# Shaping a minibinder for the β-strands of PqqD

A surface made of β-strands poses a chemical problem: greasy side chains lie among charges and backbone groups, and a partner has to accommodate them all. Here that surface belongs to bacterial coenzyme PQQ synthesis protein D (PqqD), and the partner is a 93-residue minibinder.

Target: MTAFTLNPDTQLQLNPDITFGDVDGEIIALNIQTGFFLNLNSSASYIFSLLDKATPRTLGDIYKQVQAVYDVQDDVCRSEVSGFITHCLEVGLLQQLE

Starting binder: SPDPAKRALVVRLLLEAHVERRPDLGRALATAKVLELEVEDDPKDPDVQIVRAIFGGAVGATNPNGESVHRFRVERKFVPYVADAIRELPAAQ

The structures and binding effects here are model predictions, not experimental findings. Each variant is made from the best design so far, the incumbent, and compared with it.

## Helix 1 and helix 3

Q: Does the A17->L variant lose affinity for the target?

A: Yes, affinity is predicted to be lost. Binder A17, in helix 1, rests against target I32. With leucine, the binder has no reliable placement, perhaps because a branched hydrophobic side chain fits poorly here.

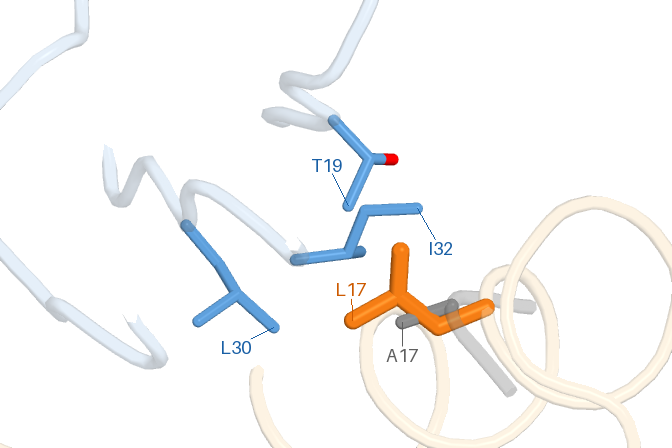
A17->L beside target T19, L30 and I32, with the old side chain gray, the new one orange and target residues blue. Dashes in these pictures mark polar contacts in a single prediction; the discussion ignores those that don't recur across predictions.

Q: Would R21->Y leave the binder binding any differently from the incumbent?

A: Yes, more weakly, by prediction. Binder R21, further along helix 1, forms a salt bridge with target D17 and lies against I32 and Q33. Tyrosine yields no dependable complex; a rigid, neutral ring may suit this edge less than a flexible, charged chain.

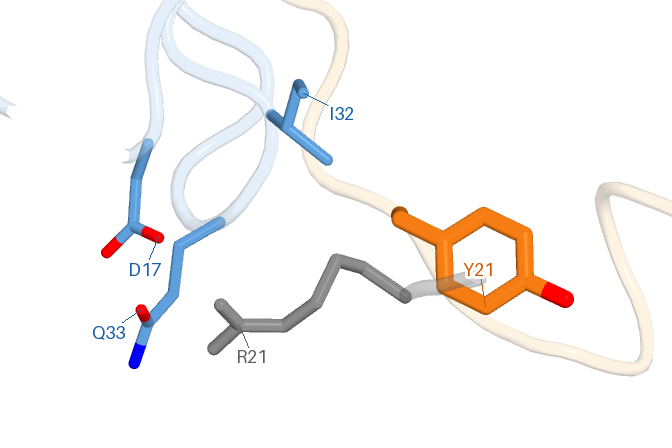
R21->Y laid onto the earlier pose, near target D17, I32 and Q33.

Q: How does F78->I change affinity for the target?

A: It is predicted to raise it, and this variant becomes the incumbent. In helix 3, binder F78 touches target I28, F37 and N39. Isoleucine trades I28 for L38, and neighbouring binder K77 now meets target N39. The smaller hydrophobic group plausibly lets the helix settle better.

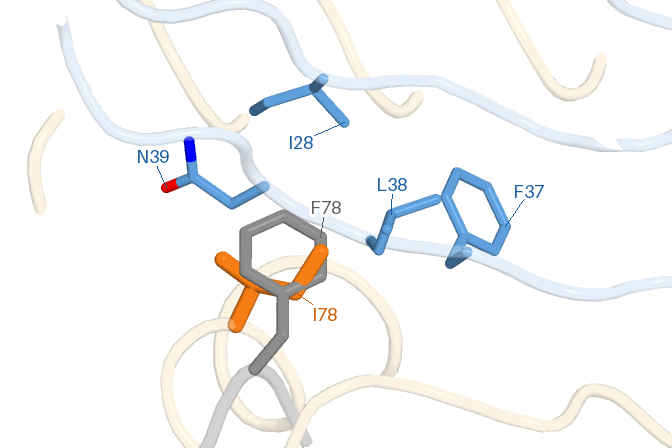
F78->I with target I28, F37, L38 and N39.

Q: Does R12->E make the binder stick better?

A: No, it makes predicted binding far worse. Binder R12, in helix 1, only grazes target F20 and G21, yet glutamate leaves the docking uncertain. Such faint contacts do not explain the loss, though reversing a charge near an acidic surface could contribute.

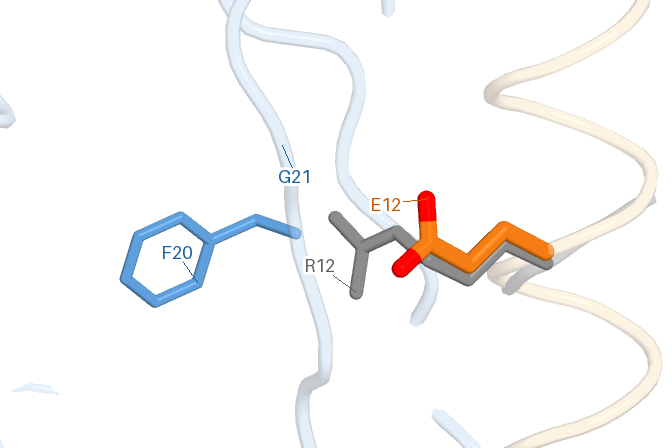
R12->E near target F20 and G21.

## The central strands and their surroundings

Q: Does the variant combining R73->M and V82->A lose affinity?

A: Yes, the predicted loss is large. Binder R73, in strand 3, pairs its backbone with target G35 and F37 and leans on F36, while binder V82, in helix 3, touches target F37. The variant finds no convincing pose. Alanine may leave F37 less covered, but neither substitution is tested alone.

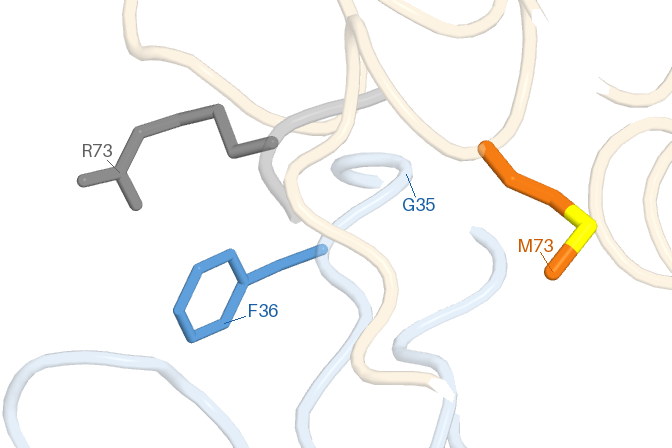
R73->M laid onto the earlier pose, with target G35 and F36.

Q: Would L14->N make any difference to binding?

A: Yes, it is expected to bind far more strongly, and becomes the incumbent. Binder L14, in helix 1, simply packs against target F37. Asparagine keeps that contact, adds T19, F20 and L30, and hydrogen-bonds to T19 and the backbones of F20 and I28. Its amide both donates and accepts, which probably satisfies polar groups that leucine cannot.

The pose also shifts. Binder K6 exchanges target I28 and N39 for a salt bridge with D24, binder P2 reaches target E26, and binder D3 replaces an unfavorable charge encounter with target D24 by a backbone hydrogen bond.

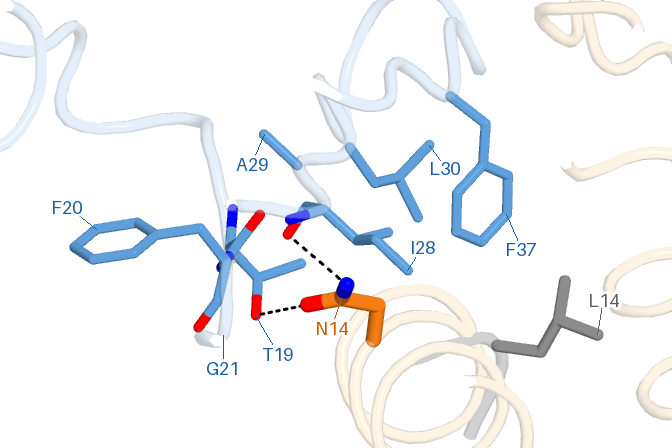
L14->N with the old binder laid onto the new pose, among target T19, F20, I28, L30 and F37.

Q: What does F72->Y do to affinity?

A: It lowers it sharply in the prediction. Binder F72, in strand 3, covers target G35 and F37, whereas tyrosine makes no lasting contact. The binder moves, and its N14 loses target F20, its R21 the bridge to D17, and its R22 the contact with I32. Apparently the added hydroxyl is hard to accommodate.

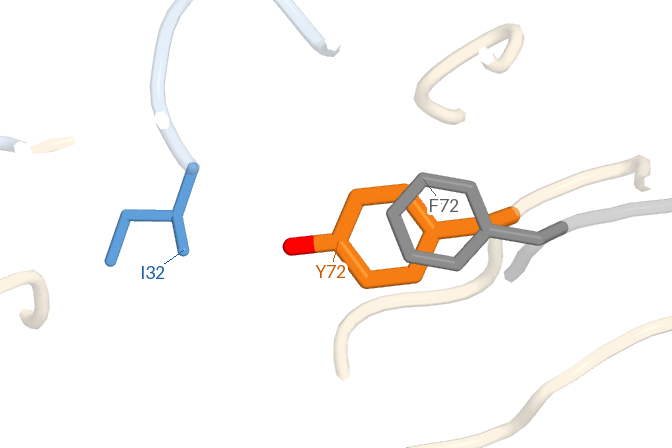
F72->Y with the old binder laid onto the new pose, showing target I32.

Q: Is D3->K a way to make the binder stick better?

A: No, computed binding becomes far worse. Binder D3, in the loop before helix 1, has a backbone hydrogen bond to target D24. Lysine might seem a natural partner for that acid, but no trustworthy pose emerges. The contact does not account for this; aspartate may help stabilize the start of the binder's helix.

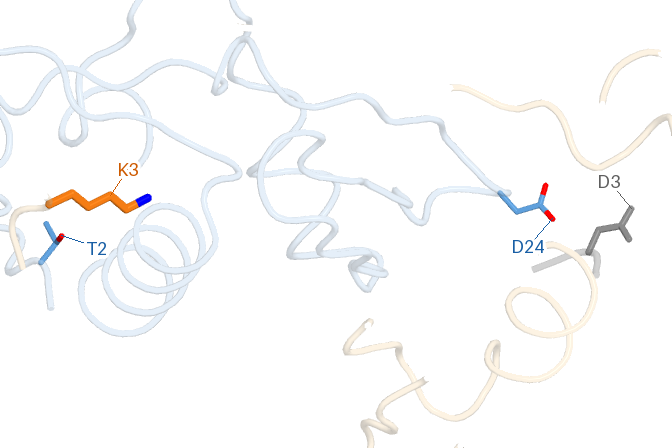
D3->K laid onto the earlier pose, with target T2 and D24.

Q: Do R73->W and E75->T together cost affinity?

A: No, the variant gains predicted affinity and takes over as incumbent. Both strand 3 positions keep their backbone bonds, 73 to target G35 and F37, and 75 to target F37 and N39. Tryptophan extends its packing from target F36 to G35, and threonine from L38 to N39.

Elsewhere, binder V10 gains target I28 and binder N14 and H18 gain hydrogen bonds to T19, while binder R7, N14 and R21 lose target I28, F20 and D17 respectively. Better coverage of the strand may explain the gain, but neither substitution can be credited alone.

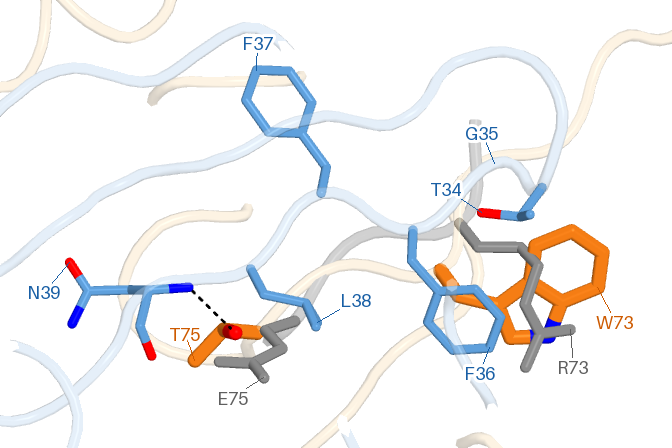
R73->W and E75->T along target T34 to N39.

## Helix 1 and the loop before it

Q: Would the binder hold the target any differently with R21->F?

A: Yes, far more weakly, the prediction says. Binder R21 now only brushes target D17, I18 and T19, yet phenylalanine gives no settled complex. Since the salt bridge is already absent, the losses with both tyrosine and phenylalanine suggest that an aromatic ring itself is unwelcome.

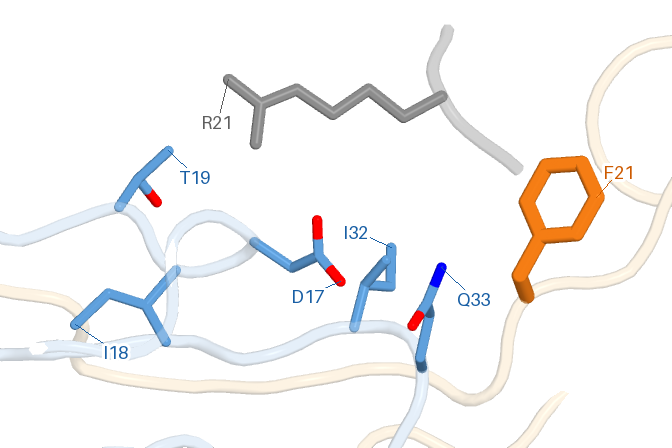
R21->F laid onto the earlier pose, near target D17, I18, T19, I32 and Q33.

Q: How does V10->F affect affinity?

A: It is predicted to lower it greatly. Binder V10, in helix 1, nestles against target G21, V23 and I28. Phenylalanine loses I28, and binder N14 loses both its bond to the I28 backbone and its contact with target L30. The ring probably props the helix away from the strands.

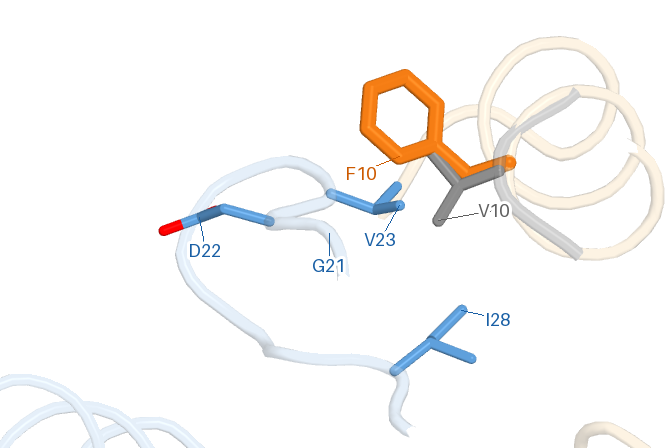
V10->F against target G21, D22, V23 and I28.

Q: Does P2->F help the binder stick?

A: No, modelled binding is far worse. Binder P2, in the opening loop, makes only glancing contact with target V23, D24 and E26, and with phenylalanine the binder's position becomes uncertain. The contacts offer little explanation, although proline's rigidity may matter.

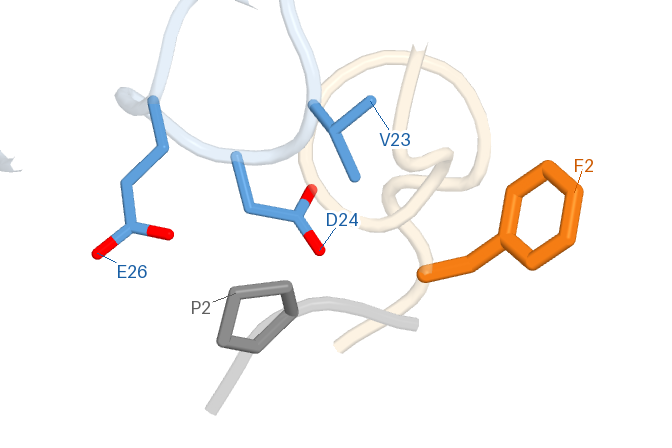
P2->F laid onto the earlier pose, near target V23, D24 and E26.

## Helix 3, strand 3 and the T19 edge

Q: Does the K77->R variant give up affinity?

A: No, predicted affinity is preserved, and the incumbent keeps K77. At this helix 3 position, both residues form a salt bridge with target E26 and rest on N39. Either long, positive side chain seems to serve.

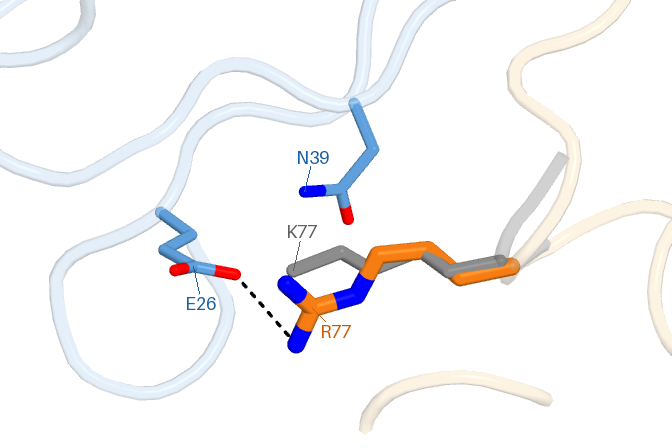
K77->R with target E26 and N39.

Q: Would I78->T alter how the binder binds?

A: Yes, binding is expected to weaken. Binder I78 now packs against target I28, F37 and N39; threonine offers only a hydrogen bond to N39, although binder R7 picks up I28. With isoleucine ahead of both phenylalanine and threonine, the position appears to prefer medium-sized hydrophobic bulk.

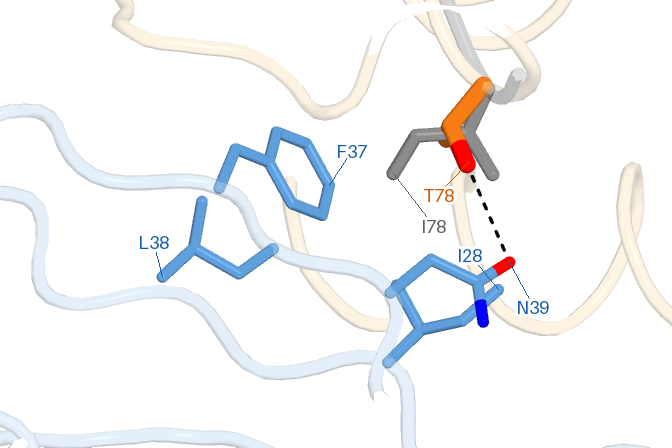
I78->T with target I28, F37, L38 and N39.

Q: How does W73->I change affinity?

A: It leaves predicted affinity about unchanged, so W73 stays. Isoleucine retains the backbone bonds to target G35 and F37 and the packing on F36. It gives up packing on G35, while binder F72 gains target F37. The tryptophan ring thus looks dispensable, provided the strands still pair.

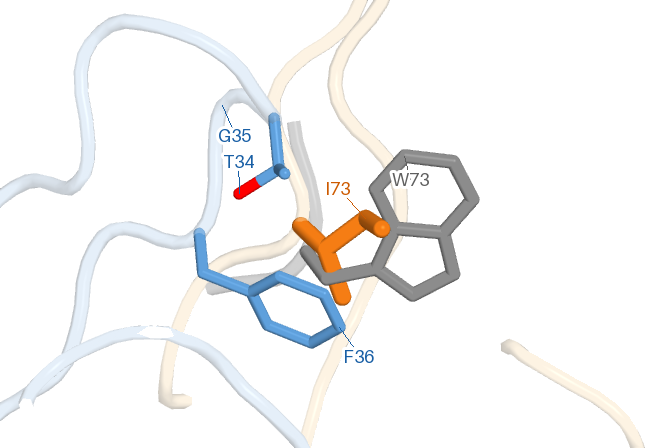
W73->I with target T34, G35 and F36.

Q: Does A17->E make the binder stick better?

A: Yes, it improves predicted binding, giving a new incumbent. Alanine and glutamate both touch target T19, so the differences lie elsewhere. Binder R21 regains target D17 and I32, and binder F72 reaches target G35, while binder H18 loses T19 and binder N14 loses a backbone bond to it. Unlike leucine, tried in an earlier pose, glutamate could help orient R21 one helical turn away, though that is an inference.

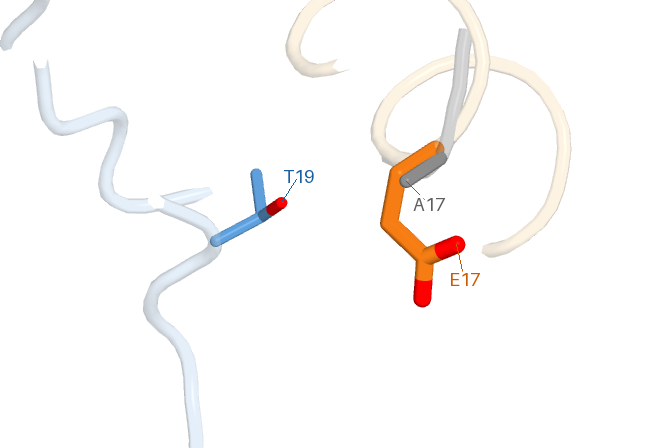
A17->E beside target T19.

Q: Does the V74->I variant lose affinity?

A: Yes, it is computed to lose affinity, and V74 is retained. Both side chains, in binder strand 3, pack against target F37. The contacts do not show the cause; the extra carbon may crowd a snug space.

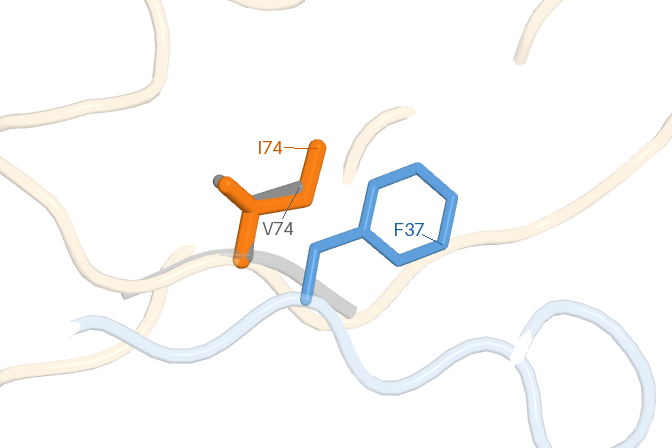
V74->I against target F37.

## The assembled interface

The best design carries L14->N, A17->E, R73->W, E75->T and F78->I. It has a confidently modelled interface and is predicted to bind far better than the starting binder.

Its sequence: SPDPAKRALVVRLNLEEHVERRPDLGRALATAKVLELEVEDDPKDPDVQIVRAIFGGAVGATNPNGESVHRFWVTRKIVPYVADAIRELPAAQ

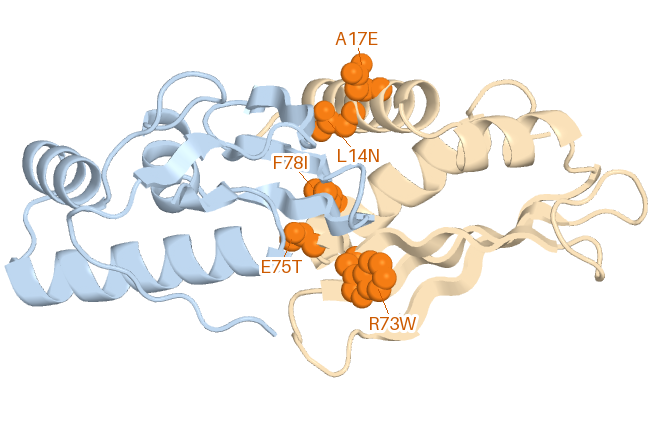
The whole final complex, target pale blue and binder pale orange, with side chains that differ from the start as orange spheres.

The predictions favor a binder strand that pairs with target G35 and F37 through positions 73 and 75, with tryptophan or isoleucine at 73, tested alongside threonine at 75. They favor closely fitted hydrophobic groups around it: binder V74, I78 and V82 on target F37, and F72 on target L30 and G35. In helix 1, they favor compact valine at 10 and, above all, asparagine at 14, bonding to target T19 and the F20 and I28 backbones.

At the rim, the favored arrangement has binder R21 facing target D17, glutamate at binder position 17, and lysine or arginine at 77 facing target E26; binder K6 and R7 also pair with target D24 and E26. The predictions disfavor aromatic rings at binder positions 2, 10 and 21, hydroxyl-bearing replacements at 72 and 78, leucine at 17, extra bulk at 74, and charge reversals at 3 and 12.